The starting design was a 123-residue nanobody, modelled with its CDR1 and CDR3 loops against a bacterial winged helix-turn-helix transcriptional regulator.

Target sequence: MHGFQVISDPVRRRIIEILAEGEASAGDVGQIIGEEFQLSQPGVSQHLKVLRDNGFVAVRADGARRLYRIVPGPLREIDNWLERYRALWEKPLSALGEELRRSRPHADEDQPGHPAT

Starting binder sequence: EVQLVESGGGLVQAGGSLRLSCAASGFTFRLWAMGWYRQAPGKQRVVVASISSSGSTYYSNSVKGRFTISRDNAKNTVYLQMNSLKPEDTAVYYCAKGKNSDSARSDSDVHYWGQGTQVTVSS

A model of the two together, with the target as the first chain:
Amino acid sequence: MHGFQVISDPVRRRIIEILAEGEASAGDVGQIIGEEFQLSQPGVSQHLKVLRDNGFVAVRADGARRLYRIVPGPLREIDNWLERYRALWEKPLSALGEELRRSRPHADEDQPGHPAT
Amino acid sequence: EVQLVESGGGLVQAGGSLRLSCAASGFTFRLWAMGWYRQAPGKQRVVVASISSSGSTYYSNSVKGRFTISRDNAKNTVYLQMNSLKPEDTAVYYCAKGKNSDSARSDSDVHYWGQGTQVTVSS
């Protein structure tokens, strides 16, 4: 499943937010998500499975418990994809000011002491 | 931004009681283990009590039967009720947010610390 498809679901985005705060069991995540989204425990477990199968989360044993944690790689890939297009809206004001100065040839003609009058 | 703000410290006579509060913000409070630690002058910071997201508690041997940790998830607050206080309980008390939902019983399990509140027990 494509990473954007995984995070298109608001339930999975909320699970990511929770696991960015720390490691938690499926039961703990299920309690929060079940209450917030009115979902059954099997419903929450299916979302966790999608996240795990697509590499967004990992699980480790902690004694008798299994703790889920965020895995940053897939989120970094999404960020890298967005980075290619940031120039469309992230033009610094200084770069715009430089463009305006270059279009006025007389403004750059001289330094103090030159006949730029 | 994660904030843990302790209150309720002060000076108390031996045998007395205090209740510490820790107001938490900046994270999903009910999901994480919380704890109280203390640091006496010249000593290392040590766990006093811990409470899991489900309410399971741990106490150090030195405070069992005298101290009670609790949490109020509606108010995002963890408490430490300290009864039968002894001069040996004199320390700066720190609120701790755990890295997981189970335990904040060791320094390696703690994600964030509060600034601390002074408790002084006079003989």
């Amino acid at each position: 499943m494509h990473g954007f498809q995984v995070i298109s679901d608001p339930v999975r985005r909320r699970i990511i937010e929770i696991l960015a705060e720390g490691e938690a069991s499926a039961g703990d995540v299920g309690q929060i998500i079940g209450e917030e989204f009115q979902l059954s425990q099997p419903g929450v477990s299916q979302h966790l499975k999608v996240l795990r199968d697509n590499g967004f989360v990992a699980v480790r044993a902690d004694g008798a418990r299994r703790l889920y944690r965020i895995v940053p790689g897939p989120l970094r890939e999404i960020d890298n994809w967005l980075e290619r297009y940031r120039a469309l809206w992230e033009k610094p004001l200084s770069a715009l000011g430089e463009e305006l100065r270059r279009s006025r040839p007389h403004a750059d003609e001289d330094q103090p002491g030159h006949p730029a009058t | 931004e994660v904030q843990l703000v302790e209150s309720g410290g002060g000076l108390v006579q031996a045998g007395g009681s205090l209740r510490l509060s820790c107001a938490a913000s900046g994270f999903t409070f009910r999901l994480w283990a919380m704890g109280w630690y203390r640091q006496a002058p010249g000593k290392q910071r040590v766990v006093v009590a811990s409470i899991s997201s489900s309410g399971s508690t741990y106490y150090s041997n030195s405070v069992k039967g005298r101290f009670t940790i609790s949490r109020d998830n509606a108010k995002n607050t963890v408490y430490l009720q300290m009864n039968s206080l002894k001069p040996e309980d004199t320390a700066v008390y720190y609120c701790a947010k755990g890295k997981n939902s189970d335990s904040a019983r060791s320094d390696s399990d703690v994600h964030y610390w509060g600034q601390g509140t002074q408790v002084t027990v006079s003989s």

Every structure and binding effect described here was computed, not measured. Residues are numbered sequentially along each chain, not by an antibody scheme.

In CDR1, Trp32 lay across the target's Ile18, Glu21, Gly22, Glu23 and Ala24, where a helix runs into a loop. Trp32 and the binder's Thr28 both hydrogen-bonded to that Glu21, and the binder's Phe27 rested against it. Also in CDR1, Leu31 touched target Ile18 and Asp28, while Arg30 leaned on target Ile32 and formed a salt bridge with Glu35.

In CDR3, Lys97 and Lys99 hydrogen-bonded to the target backbone at Glu21 and Glu23, respectively. Asn100 touched target Glu23 and Leu67, and Ser101 hydrogen-bonded to target Asp28. Asp102 paired with target Arg65, close to the like charges of the target's Asp28 and Asp62. Each variant was made from the best binder so far, called the parent sequence, and compared with it.

The first variant combined Trp32 to Phe with Asn100 to Ser, and the prediction placed it below the parent sequence. It could not be positioned reliably on the target, so its new contacts were unknown. Both side chains became smaller, which may have reduced packing around target Glu23, but this pair alone could not apportion the loss.

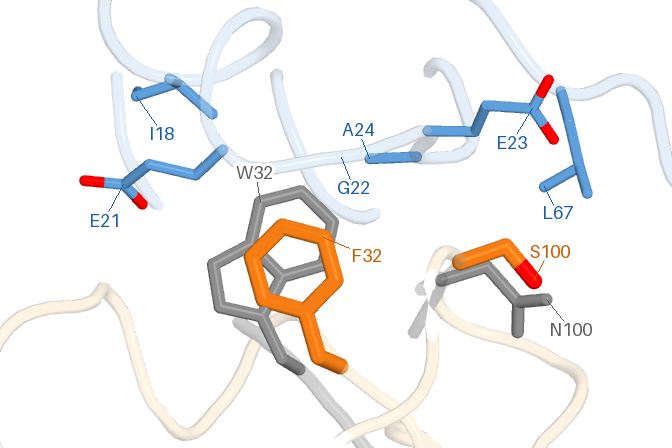
Trp32 to Phe and Asn100 to Ser, with old side chains in gray, new ones in orange, and target Ile18, Glu21 through Ala24 and Leu67 in blue. Only one of the repeated predictions is pictured each time, with dashes for its possible hydrogen bonds; some don't hold up in repeat predictions, and the text doesn't count them.

When Trp32 to Phe was introduced alone, predicted binding declined, again without a dependable pose. Phenylalanine is aromatic, but it has less surface than tryptophan and no ring NH to donate to target Glu21. Either difference could explain why this mutation was costly on its own.

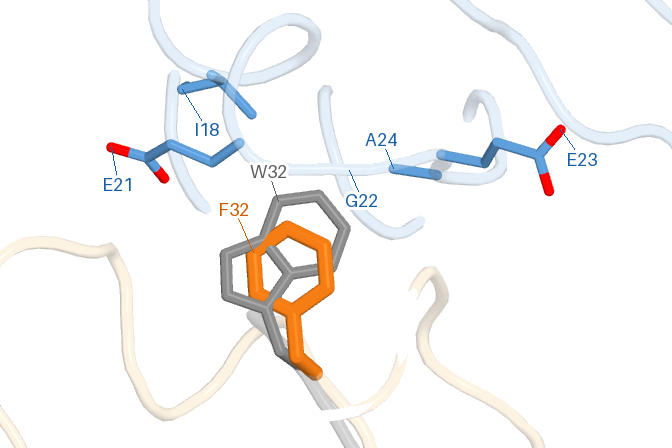
Trp32 to Phe beside target Ile18 and Glu21 through Ala24.

Trp32 to Tyr together with Ser101 to Tyr was predicted to disfavor complex formation strongly. No trustworthy arrangement emerged. Tyrosine places its donor differently from tryptophan, and at position 101 its ring may have been too bulky for the spot where serine had bonded to target Asp28.

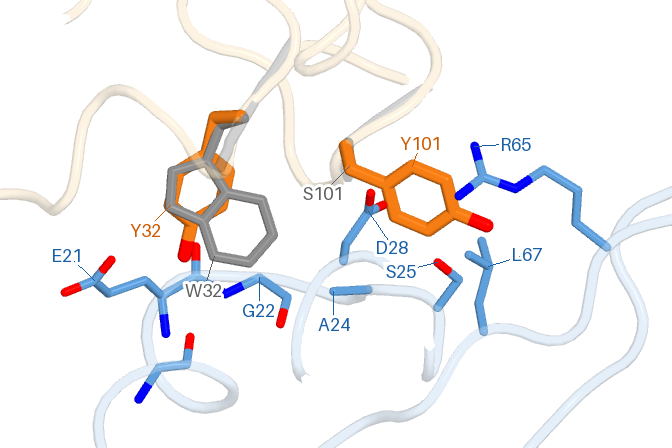
Trp32 to Tyr and Ser101 to Tyr, laid onto the parent's pose, with target residues including Glu21, Asp28 and Arg65.

Modelling put Arg30 to Trp with Lys99 to Arg far below the parent sequence. The geometry was uncertain, but tryptophan cannot replace a salt bridge to target Glu35. Lys99 had bonded through its backbone, which arginine could in principle preserve, although the two effects were not separated.

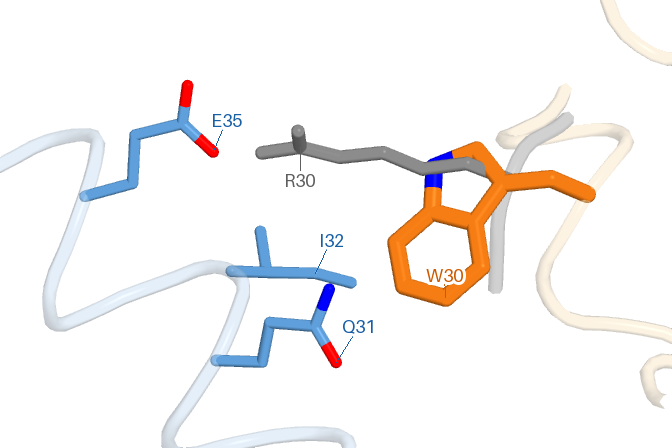
Arg30 to Trp near target Gln31, Ile32 and Glu35.

With Arg30 to Tyr in the parent sequence, computed binding declined. Tyrosine still lay against target Ile32, and the binder's Leu31 gained contact with that residue, but the salt bridge to target Glu35 disappeared. Nonpolar packing on this helix apparently did not make up for the lost charge pair.

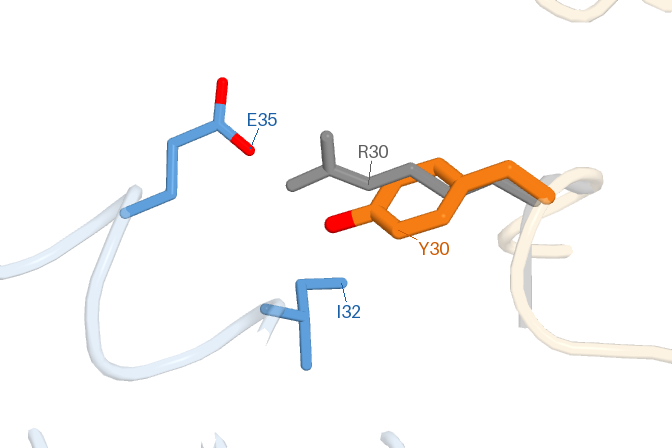
Arg30 to Tyr with target Ile32 and Glu35.

Leu31 to Asp combined with Lys97 to Asn was expected to hinder complex formation greatly. Without a credible pose, only the old contacts offered clues. Aspartate would bring a negative charge to the target's nonpolar Ile18 and acidic Asp28, while the short, neutral asparagine might not reach the backbone of target Glu21.

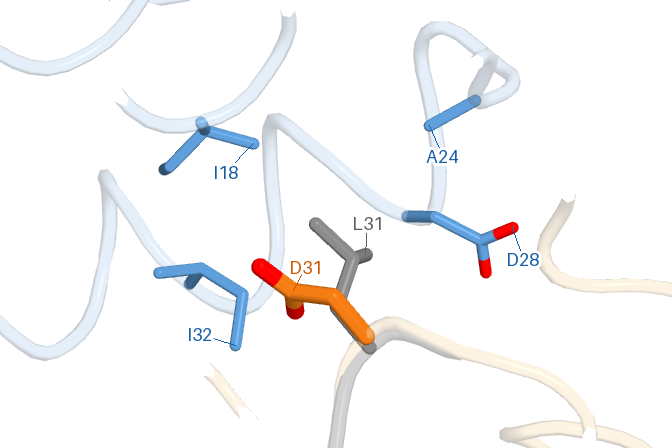
Leu31 to Asp, overlaid on the parent's pose, among target Ile18, Ala24, Asp28 and Ile32.

The prediction for Thr28 to Gln was about level with the parent sequence, which was retained. The side-chain hydrogen bond to target Glu21 was lost, the backbone bond survived, and the binder's Leu31 picked up target Ile32. The threonine hydroxyl thus seemed dispensable, or else the added packing offset its loss.

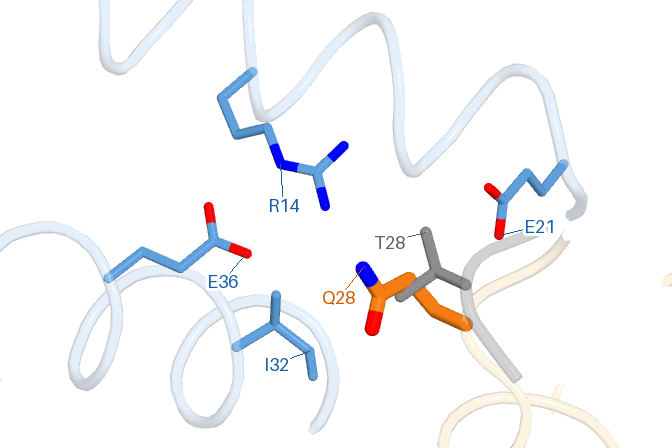
Thr28 to Gln near target Arg14, Glu21, Ile32 and Glu36.

When Leu31 to Trp was introduced, modelled binding weakened. The placement of this variant remained doubtful. Leucine had fitted against target Ile18 and Asp28, both in helices, and a large, rigid indole may have been hard to accommodate there. Extra hydrophobic surface generally helps only where there is room for it.

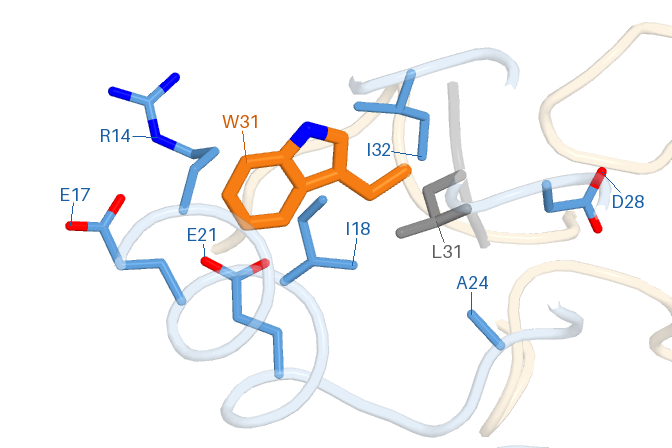
Leu31 to Trp amid target residues including Ile18, Asp28 and Ile32.

Phe27 to Val with Ser101 to Thr was predicted to favor complex formation, and this variant became the parent sequence. Valine kept the contact with target Glu21. Threonine packed against target Asp28, where serine had made a hydrogen bond, and bonded to target Arg65 instead. Elsewhere in the binder, Thr28 gained contact with target Ile32, while Asn100 lost its packing against target Leu67 and Asp102 its packing against target Arg65. Both new side chains are beta-branched and may have helped the loops settle, but neither could be credited alone.

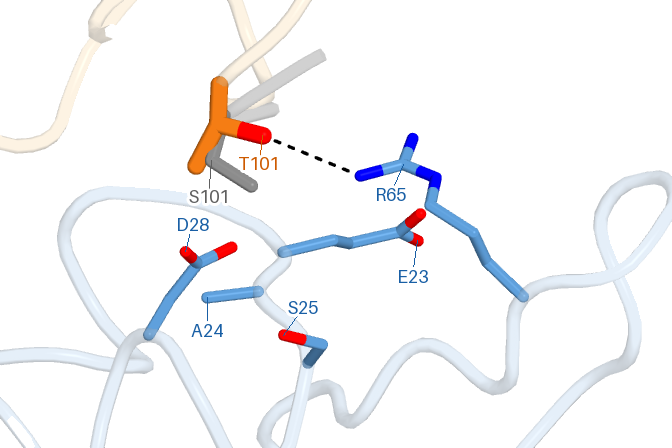
Ser101 to Thr beside target Glu23, Ala24, Ser25, Asp28 and Arg65.

Computation placed Val27 to Glu far below this new parent sequence. It yielded no reliable complex. Valine had rested on target Glu21, so a carboxylate here would probably be repelled by the very residue around which much of CDR1 was organized.

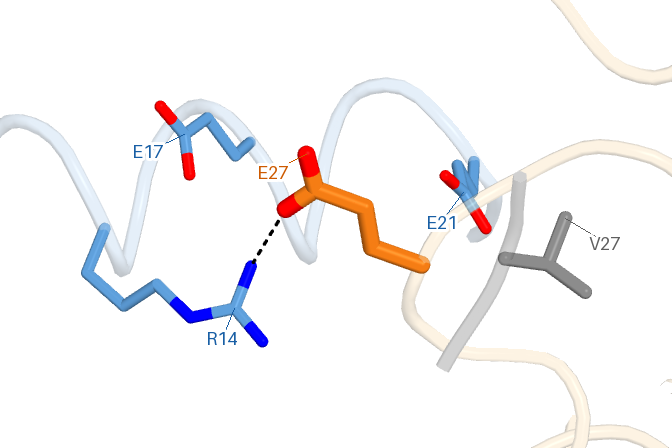
Val27 to Glu with target Arg14, Glu17 and Glu21.

When His111 to Asn was introduced into CDR3, predicted binding improved greatly, and the mutation joined the parent sequence. His111 had not been among the starting contacts, but in the parent it pressed against target Glu21 and hydrogen-bonded to its backbone. Asparagine kept the bond and gave up the packing. The smaller amide may have made the same bond with less crowding, though the contacts alone did not explain so large a gain.

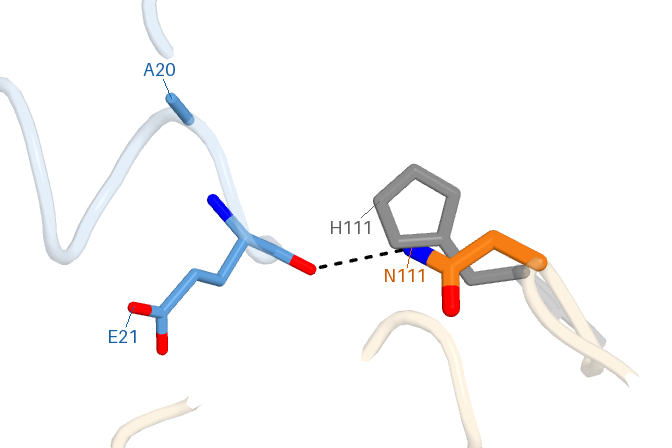
His111 to Asn next to target Ala20 and Glu21.

Trp32 to Tyr, now on its own, was computed to disfavor the complex heavily. Its binding mode was unresolved. An aromatic ring bearing a donor was evidently not enough, perhaps because a phenol cannot cover the target's Ile18 and adjoining loop while also aiming its hydroxyl at Glu21.

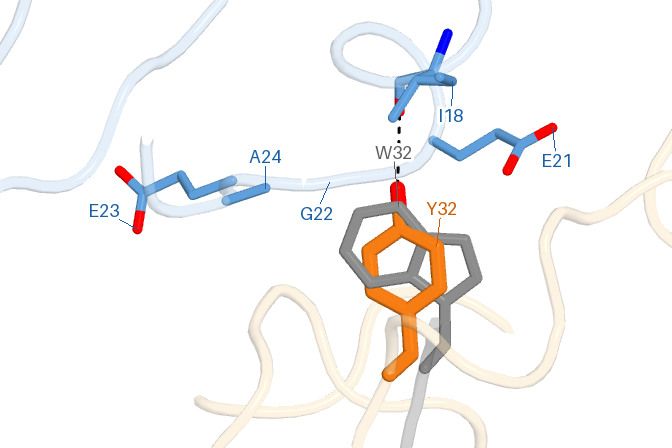
Trp32 to Tyr against target Ile18 and Glu21 through Ala24.

The prediction ranked Trp32 to Lys far beneath the parent sequence. No convincing pose was found. A positive charge might seem suited to target Glu21 and Glu23, but a flexible chain offers little of the indole's flat surface, which suggested that charge could not substitute for shape.

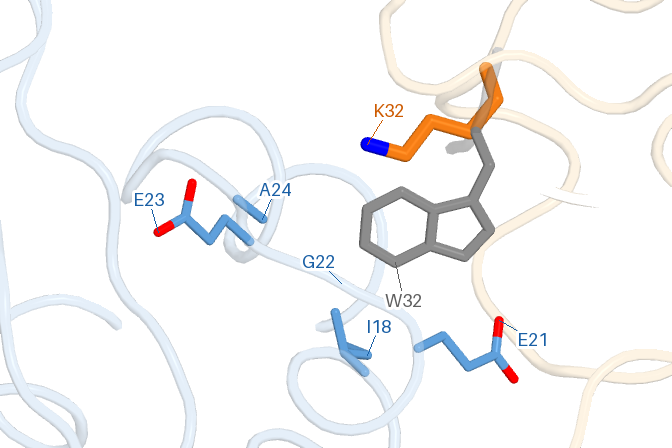
Trp32 to Lys near target residues including Ile18, Glu21 and Glu23.

With Trp32 to His in place, expected binding fell sharply. The model gave no secure placement. Histidine can offer a ring NH, as tryptophan does, but its small, polar ring probably could not span the target patch formed by Ile18 and Glu21 through Ala24.

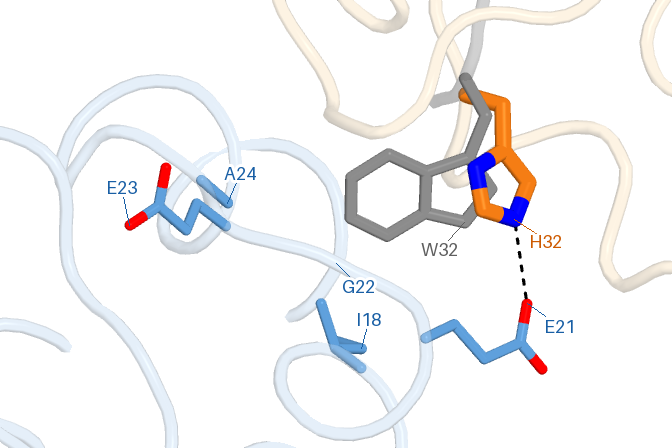
Trp32 to His with target Ile18 and Glu21 through Ala24.

Arg30 to Phe paired with Trp32 to His was predicted to work strongly against complex formation. The new contacts could not be established. Phenylalanine removed the charge that had paired with target Glu35, but the histidine mutation had been very costly alone, so any further penalty was unclear.

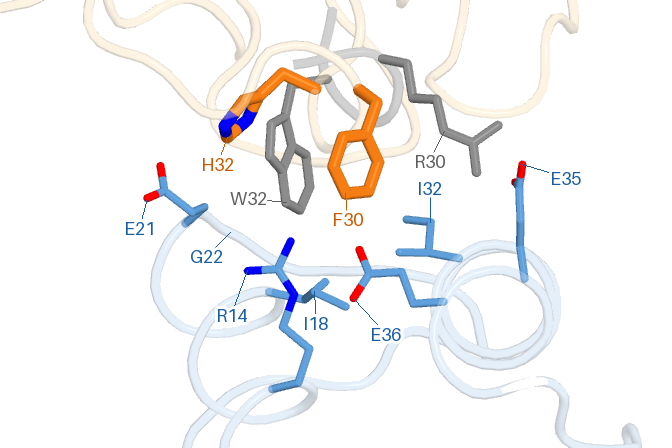
Trp32 to His and Arg30 to Phe with target residues including Ile18, Glu21, Ile32 and Glu35.

Modelling left Trp32 to Gln far below the parent sequence, with its orientation on the target undetermined. Glutamine has an NH donor that might serve target Glu21, but it has no ring. The result again pointed to broad packing as a major part of tryptophan's contribution.

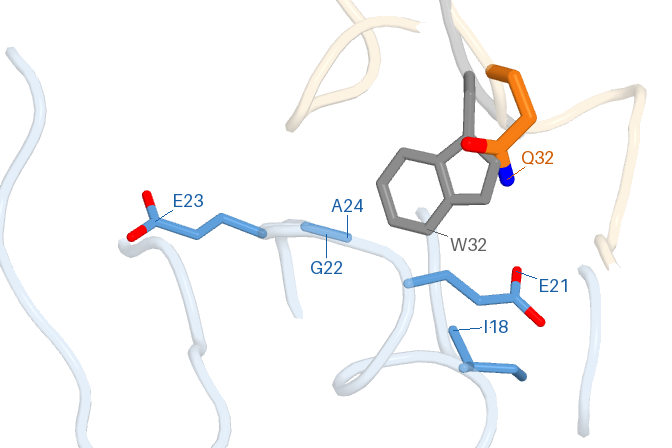
Trp32 to Gln, superimposed on the parent's pose, by target Ile18 and Glu21 through Ala24.

When Val27 to Lys and Asp102 to Gln were introduced together, predicted binding declined steeply. Lysine left target Glu21 and only grazed target Arg14, a like charge. Glutamine touched target Arg65 but could not keep the salt bridge. The binder's Thr28 also lost its hydrogen bond to target Arg14, its backbone bond to Glu21 and its packing against Ile32, while the binder's Val2 came into contact with Glu21. A disturbed CDR1 and a missing charge pair could each have contributed.

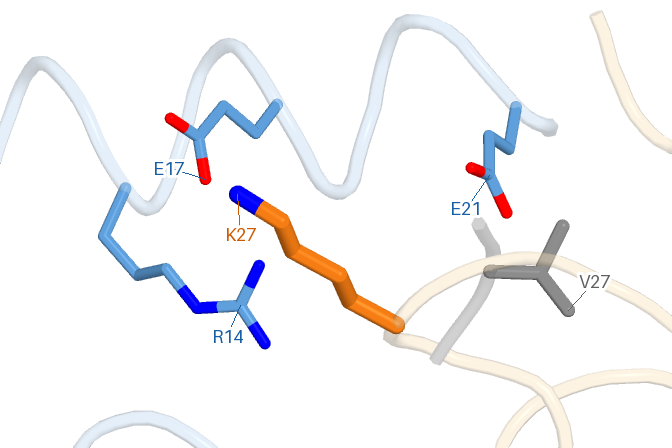
Val27 to Lys near target Arg14, Glu17 and Glu21.

The best design overall carried Phe27 to Val, Ser101 to Thr and His111 to Asn. It was predicted to bind far better than the starting design, and its interface was modelled with confidence.

Final binder sequence: EVQLVESGGGLVQAGGSLRLSCAASGVTFRLWAMGWYRQAPGKQRVVVASISSSGSTYYSNSVKGRFTISRDNAKNTVYLQMNSLKPEDTAVYYCAKGKNTDSARSDSDVNYWGQGTQVTVSS

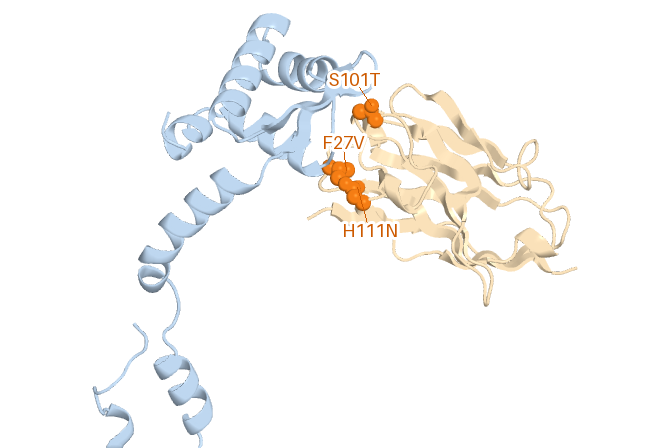
The whole final complex, with the target pale blue, the binder pale orange, and the side chains that differ from the start as orange spheres.

Taken together, the predictions favored a binder built around the target's Glu21 and the loop that follows it. They favored tryptophan at binder position 32, probably for its broad ring and well-placed donor, over Phe, Tyr, His, Lys and Gln. Around it, the preferred CDR1 had arginine at 30 to pair with target Glu35, a medium-sized nonpolar leucine at 31, and a compact, neutral valine at 27. Position 28 accepted threonine or glutamine, both of which kept the backbone bond to target Glu21.

In CDR3, the predictions favored asparagine over histidine at 111, bonding to the backbone of target Glu21 alongside the binder's Lys97. The preferred loop also held Lys99 backbone to backbone with target Glu23, Thr101 against target Asp28, and Asp102 paired with target Arg65, although positions 97, 99, 101 and 102 were never changed alone. The predictions argued against replacing Trp32, putting an aromatic ring at 30 or 31, or placing a charge at 27. With less certainty, because they came in pairs, they also argued against an acid at 31 and against neutralizing Lys97 or Asp102.